# Substitutions in a minibinder against arsenate reductase

The target is arsenate reductase (glutaredoxin) from a Planctomycetota bacterium: MWSRPPLFAILFGMTATTVWFNPNCSKCRAVREILTERGVEADYRHYLETPPTLEELARVLEGMDGTAQNILRSKEAAYGELGLAEATDGECLQALTAHPELLNRPILEHEGKSIVARPAELALDLL

The starting design is a three-helix minibinder of 64 residues: SRPERRIRKYVAIMKGYVRRYNNTESGRIARMIVNAVMPVHRDFERFMRRHPEYKAFVKRVARQ

Here is the predicted structure of the unmutated complex.
Amino acid sequence: MWSRPPLFAILFGMTATTVWFNPNCSKCRAVREILTERGVEADYRHYLETPPTLEELARVLEGMDGTAQNILRSKEAAYGELGLAEATDGECLQALTAHPELLNRPILEHEGKSIVARPAELALDLL
Amino acid sequence: SRPERRIRKYVAIMKGYVRRYNNTESGRIARMIVNAVMPVHRDFERFMRRHPEYKAFVKRVARQ
Repeated sequence: MWSRPPLFAILFGMTATTVWFNPNCSKCRAVREILTERGVEADYRHYLETPPTLEELARVLEGMDGTAQNILRSKEAAYGELGLAEATDGECLQALTAHPELLNRPILEHEGKSIVARPAELALDLL
Repeated sequence: SRPERRIRKYVAIMKGYVRRYNNTESGRIARMIVNAVMPVHRDFERFMRRHPEYKAFVKRVARQ
């Protein structure tokens, strides 16, 4: 497959793709393998080390079909403790900034669109 | 603010070129697009050297 130089990266000094990434998650590693094989540069956002901001989370939601529930891990203790099943999107996003373990992963952002890549092959639909 | 408005304008123009670049199947048209946007990019780089405090703002706007 012929690949074209990444004009976005040349102009802006960054990749057009962000992967919300946990290196201990097999699906996150699978997405990295898919993107690497396809020659797609990405920023791997290590959200457990640097918690997401409200601005980042709002951008993610704007780029997807879905609600904050789609980017929450309902199996985490904090989900039940904070009553997030009953919470608004805004309350969920606030909770994610304080409890980054709540973030579902991997999440890809590409050119203003977002997807939760479970299974990892869904990453290809965004490219 | 005046620098933010100018940055949004630069970014909008450059992103428009990126979309056309990514969507064309023609290598000739892709090269024409690069040639057309590079003067805009040089001007933007010159502006950003004078306004380094807006680096984070540029990243946010470019990803929108």

The site centres on a hydrophobic target helix bearing Leu7, Phe8, Leu11 and Phe12, flanked by loops carrying Arg4 and Pro5 on one side and Met14 on the other. The binder's first two helices cover the target helix, while its third reaches the target's Phe12 and Met14.

All structures and outcomes here come from computer prediction, and none has been confirmed by experiment. Each design is made from, and compared with, the best so far, called the template.

## Design 1: isoleucine 33 to phenylalanine

Ile33, on the binder's second helix, only grazes target Leu7. With phenylalanine, the design ranks far lower than the start, and the model cannot place it reliably. The ring may be too bulky for this position.

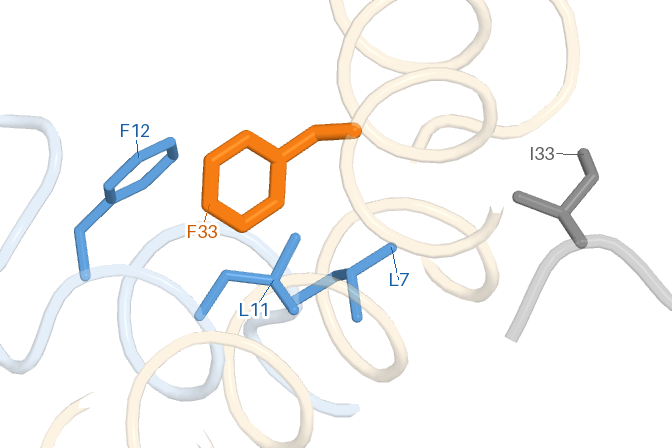
Isoleucine 33 to phenylalanine near target Leu7, Leu11 and Phe12, with the old side chain gray, the new one orange and target residues blue. The close-ups each come from a single predicted structure, whose polar contacts are dashed; the description keeps to bonds found in a majority of the models.

## Design 2: asparagine 22 to tryptophan

Asn22, on the binder's first helix, has no consistent target partner in the starting design. Tryptophan scores below it and leaves the binding arrangement uncertain. No lost contact explains this, though the large indole may be hard to accommodate.

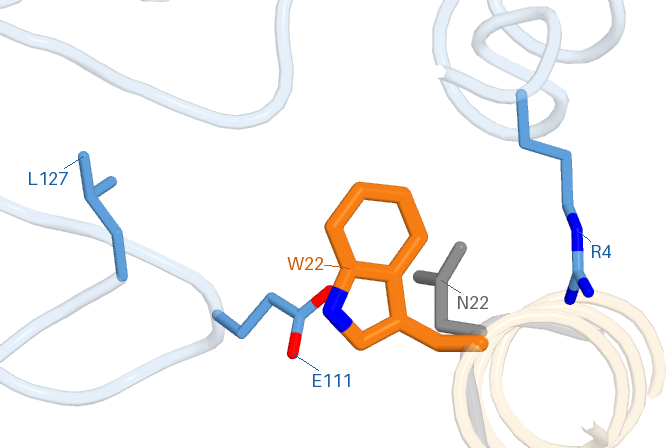
Asparagine 22 to tryptophan, overlaid on the template, with target Arg4, Glu111 and Leu127.

## Design 3: valine 37 to glutamate

Val37, on the binder's second helix, rests against target Leu7 and Leu11. The glutamate design is far less likely to bind, by the model, and finds no dependable position. Burying a carboxylate between leucines probably strips away its water without offering a compensating partner.

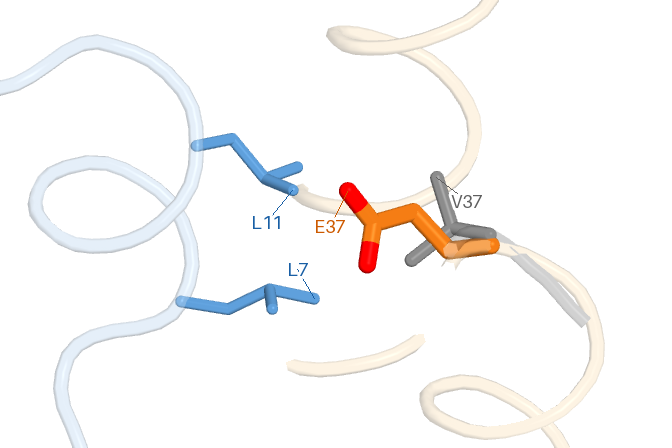
Valine 37 to glutamate, overlaid on the template, with target Leu7 and Leu11.

## Design 4: histidine 41 to lysine

Binder His41, one turn further along, touches target Leu11. The lysine design ranks higher and becomes the template.

Lys41 lies against both Ile10 and Leu11 of the target, plausibly using its methylene chain for packing while its charge stays in water. Elsewhere, binder Glu25 gains a salt bridge to target Arg32, and binder Ala30 leaves target Arg4.

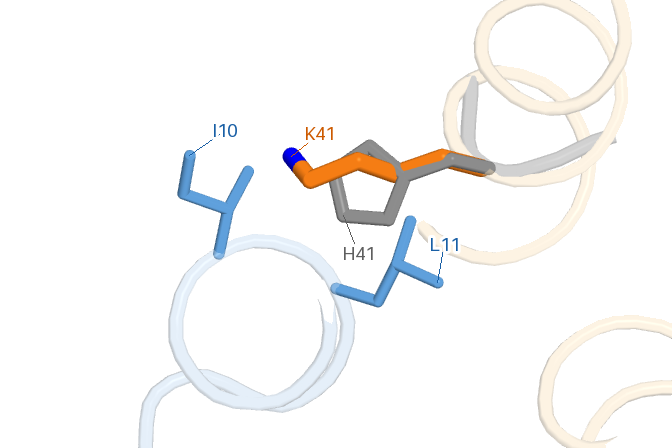
Histidine 41 to lysine beside target Ile10 and Leu11.

## Design 5: asparagine 23 to tryptophan

Asn23, at the end of the binder's first helix, only brushes target Arg32. The substitution proves inferior by the score.

The binder shifts, and Trp23 finds no lasting partner. Polar links present in the template disappear: binder Lys15's salt bridge to target Glu41, and binder Asn22's hydrogen bonds to target Arg32 and Ala42. In this template, the ring apparently cannot fit without disturbing them.

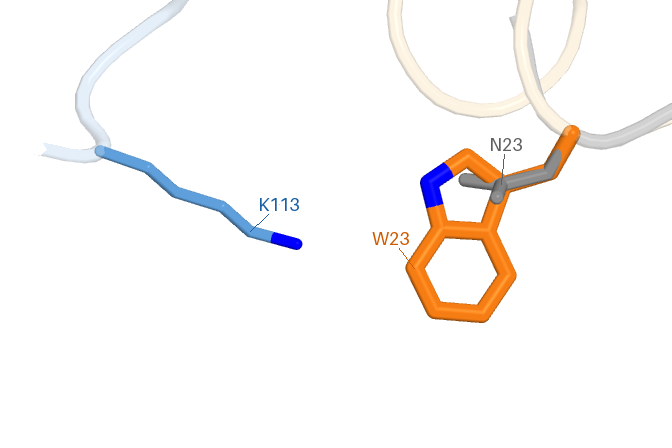
Asparagine 23 to tryptophan, shown with target Lys113.

## Design 6: glutamate 25 to leucine

Glu25, in the loop after the binder's first helix, touches target Pro23 and pairs with target Arg32. Leucine scores far below the template, with no trustworthy placement. Losing the salt bridge could contribute, as could putting a branched hydrocarbon beside a charged residue.

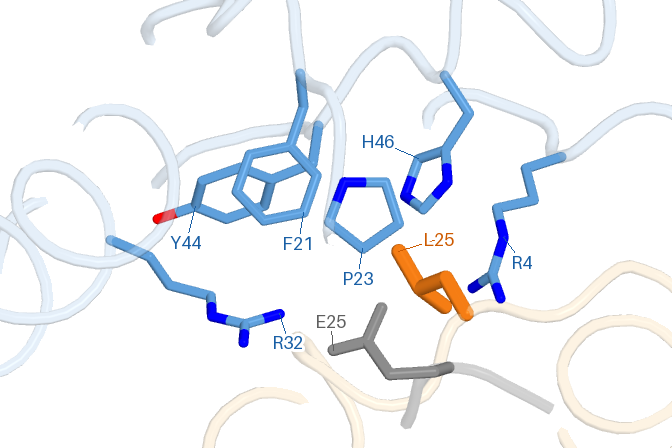
Glutamate 25 to leucine, overlaid on the template, near target Arg4, Pro23 and Arg32.

## Design 7: asparagine 22 to leucine

In the current template, binder Asn22 touches target Tyr44, hydrogen bonds to the backbone of target Ala42, and uses its own backbone to bond to target Arg32. The leucine design ranks lower.

Leu22 meets target Thr36 and Glu41 instead, the binder moves, and the salt bridges from binder Lys15 and Glu25 break. Leucine resembles asparagine in size but lacks the amide, which probably helps hold the helix in register.

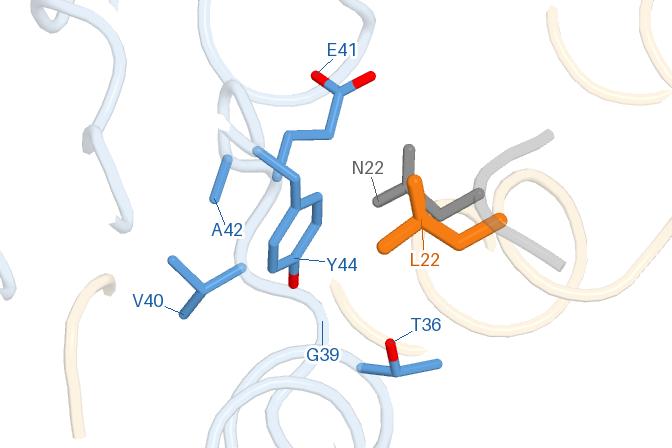
Asparagine 22 to leucine among target Thr36, Glu41, Ala42 and Tyr44.

## Design 8: tyrosine 21 to isoleucine

Binder Tyr21 lies against target Arg4 and Leu7 and hydrogen bonds to the backbone of target Pro5. By the model, isoleucine makes binding far less likely.

Ile21 still touches target Pro5 and Leu7, and its backbone bonds to Arg4, but the binder is displaced. New backbone hydrogen bonds form elsewhere, while the polar links of binder Lys15 and Asn22 are lost. Tyrosine's long ring and hydroxyl seem to anchor the binder in a way isoleucine cannot.

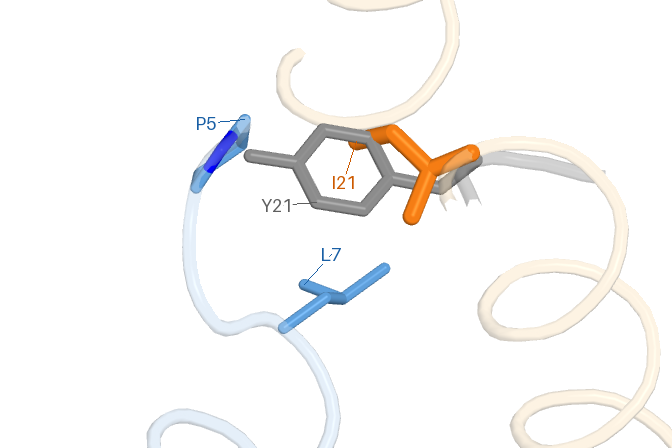
Tyrosine 21 to isoleucine beside target Pro5 and Leu7.

## Design 9: lysine 15 to serine and tyrosine 21 to leucine

Binder Lys15 touches target Phe12 and forms a salt bridge with target Glu41, while binder Tyr21 meets target Arg4, Pro5 and Leu7. Replacing both gives a design that ranks far lower and has no well-defined placement. Serine lacks the charge and leucine the hydroxyl, so either loss could matter; their shares cannot be separated.

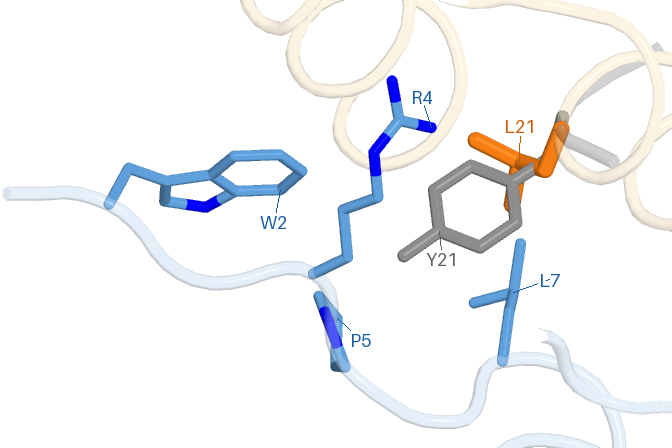
Tyrosine 21 to leucine, overlaid on the template, with target Trp2, Arg4, Pro5 and Leu7.

## Design 10: glutamate 25 to serine

Binder Glu25 still contacts target Pro23 and Arg32. Serine scores above it, and this design becomes the template, retaining Lys41.

Ser25 keeps the Pro23 contact, and its backbone hydrogen bonds to target Arg4. The salt bridge is therefore dispensable, which suggests that leucine's problem was hydrophobic bulk. A small polar residue may let the loop settle more comfortably.

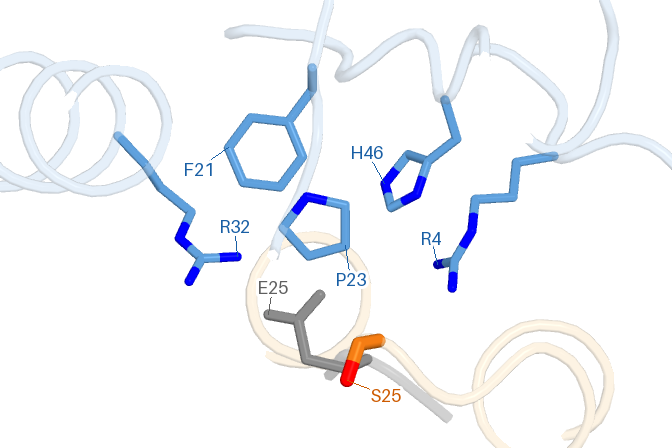
Glutamate 25 to serine near target Arg4, Pro23 and Arg32.

## Design 11: asparagine 23 to tryptophan, alongside Ser25

Binder Asn23 again makes only glancing contact with target Arg32. Here the tryptophan design is superior by the score and is carried forward.

Trp23 lies across target Arg32, Glu33 and Thr36, whose side-chain carbons can support a flat ring. This design differs from design 5 only at binder position 25, so the substitution's effect depends on that neighbour. Removing the glutamate may free Arg32 to accept the indole.

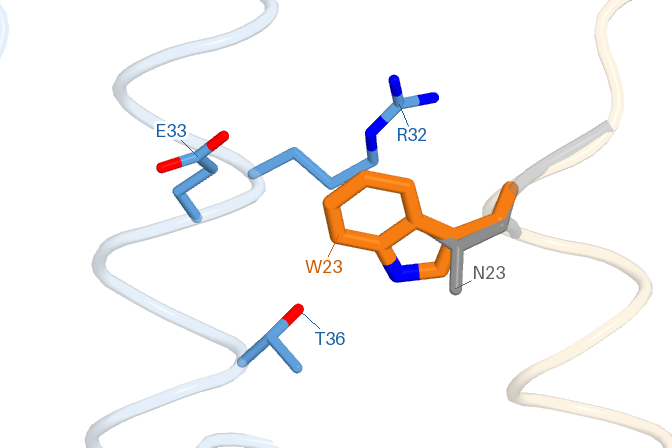
Asparagine 23 to tryptophan beside target Arg32, Glu33 and Thr36.

## Design 12: valine 61 to leucine

Val61, on the binder's third helix, makes no sustained target contact. Leucine ranks about level, so the template stays. Leu61 also remains off the target, which probably explains the tie, although binder Ala62 picks up a contact with target Phe8.

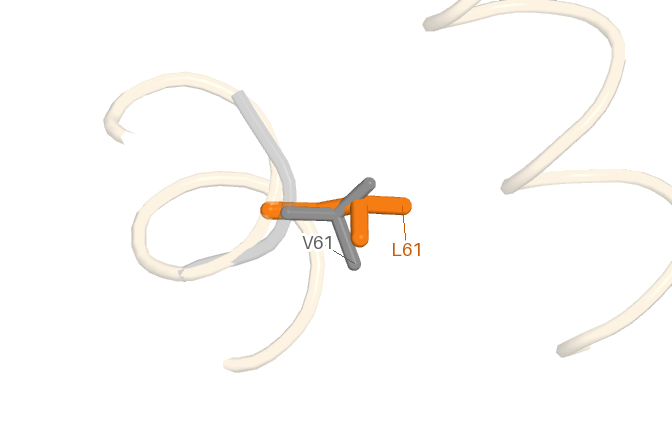
Valine 61 to leucine, with no target residue close enough to draw.

## Design 13: valine 18 to leucine and isoleucine 29 to glutamate

Binder Val18 sits against target Leu7 and Phe8, while Ile29, on the binder's second helix, has no regular target partner. The double substitution is more likely to bind, by the model, and becomes the template.

Leu18 keeps both partners, and Glu29 stays off the interface. Binder Val34 gains contact with target Leu7, while binder Lys15 leaves target Phe12 and binder Asn22 loses its bond to target Ala42. Leucine may fill the hydrophobic patch better, or glutamate may suit this positively charged binder's surface; neither can be credited alone.

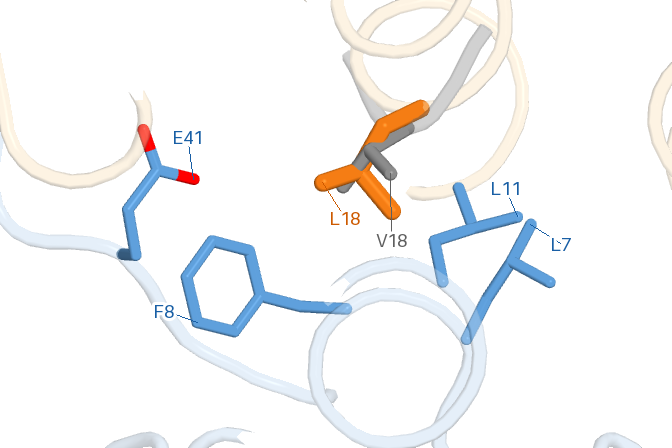
Valine 18 to leucine among target Leu7, Phe8, Leu11 and Glu41.

## Design 14: tryptophan 23 to asparagine and valine 34 to phenylalanine

Binder Trp23 covers target Arg32, Glu33 and Thr36, and binder Val34 touches target Trp2, Pro5 and Leu7. Together, the substitutions score below the template.

Phe34 additionally reaches target Ile10, but Asn23 hardly meets Arg32. Binder Asn22 regains its bond to target Ala42, while binder Arg63 loses one to the backbone of target Thr15. Given design 11, losing the indole is a likely cause, and phenylalanine's own effect remains unknown.

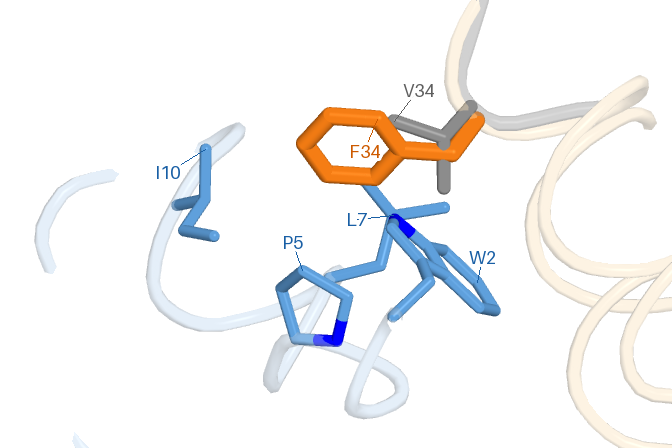
Valine 34 to phenylalanine among target Trp2, Pro5, Leu7 and Ile10.

## Design 15: tryptophan 23 to asparagine and serine 25 to lysine

Binder Trp23 rests on the target's Arg32 helix, and binder Ser25 contacts target Arg4 and Pro23. With both replaced, the design ranks lower.

Lys25 preserves serine's contacts and adds a hydrogen bond to target Asn24, while Asn23 merely skims Arg32. The extra bond apparently does not repay the lost ring packing, though lysine is not tested alone.

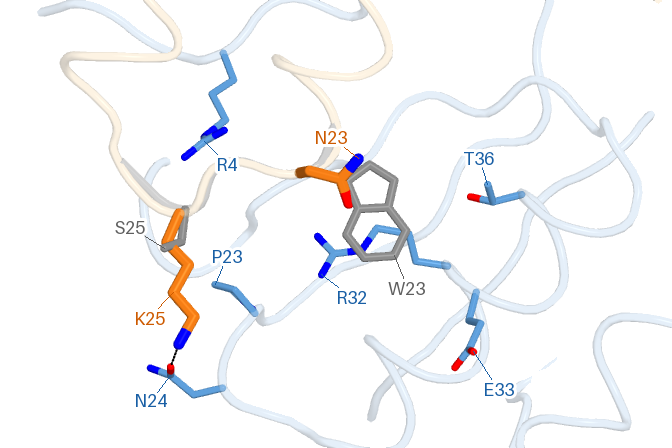
Serine 25 to lysine and tryptophan 23 to asparagine, with target Arg4, Pro23, Asn24, Arg32, Glu33 and Thr36.

## Design 16: arginine 31 to lysine

Arg31, on the binder's second helix, leans on target Trp2. Lysine scores about the same, leaving the template unchanged. It keeps that contact, presumably because either long, positively charged side chain can lie along the ring.

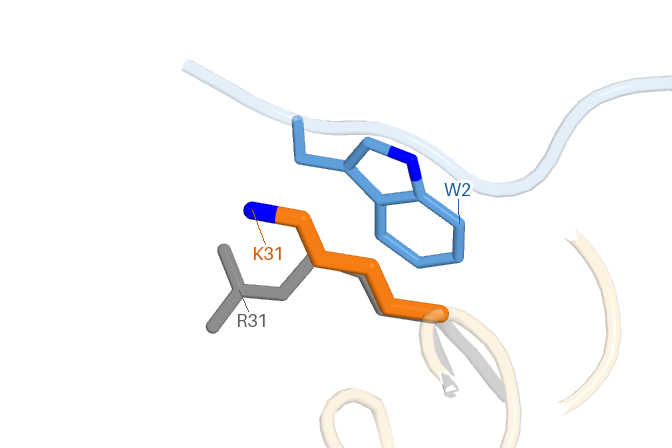
Arginine 31 to lysine beside target Trp2.

## The final design

Design 13 is the best overall and ranks far higher than the start, with a confidently predicted interface. It carries Leu18, Trp23, Ser25, Glu29 and Lys41.

Its sequence is: SRPERRIRKYVAIMKGYLRRYNWTSSGREARMIVNAVMPVKRDFERFMRRHPEYKAFVKRVARQ

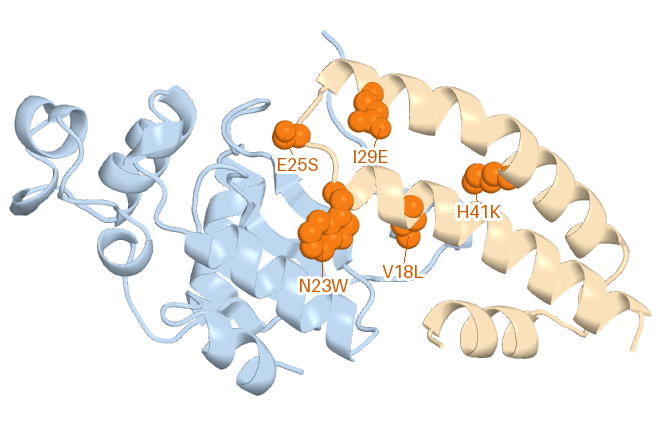
The final complex, with the target pale blue, the binder pale orange and the substituted side chains as orange spheres.

## What this target wants from a binder

The predictions favor hydrocarbon cover over the target helix from Leu7 to Phe12, supplied by binder Val11, Met14, Leu18, Val34, Val37, Ala62 and the stem of Lys41. At the edges, binder Lys59 and Arg63 meet target Met14, and either arginine or lysine at binder position 31 suits target Trp2.

Around that core, they favor binder Tyr21 bonding to the target's Pro5 backbone, asparagine at 22 beside target Tyr44, and a small polar residue at 25. With serine there, tryptophan at 23 extends the interface onto the target's Arg32 helix. Binder Lys15 pairs with target Glu41, though its separate contribution is untested.

In the binder, the predictions argue against a negative charge at 37, phenylalanine at 33, aliphatic replacements for Tyr21, and large hydrophobic residues at 22 or 25.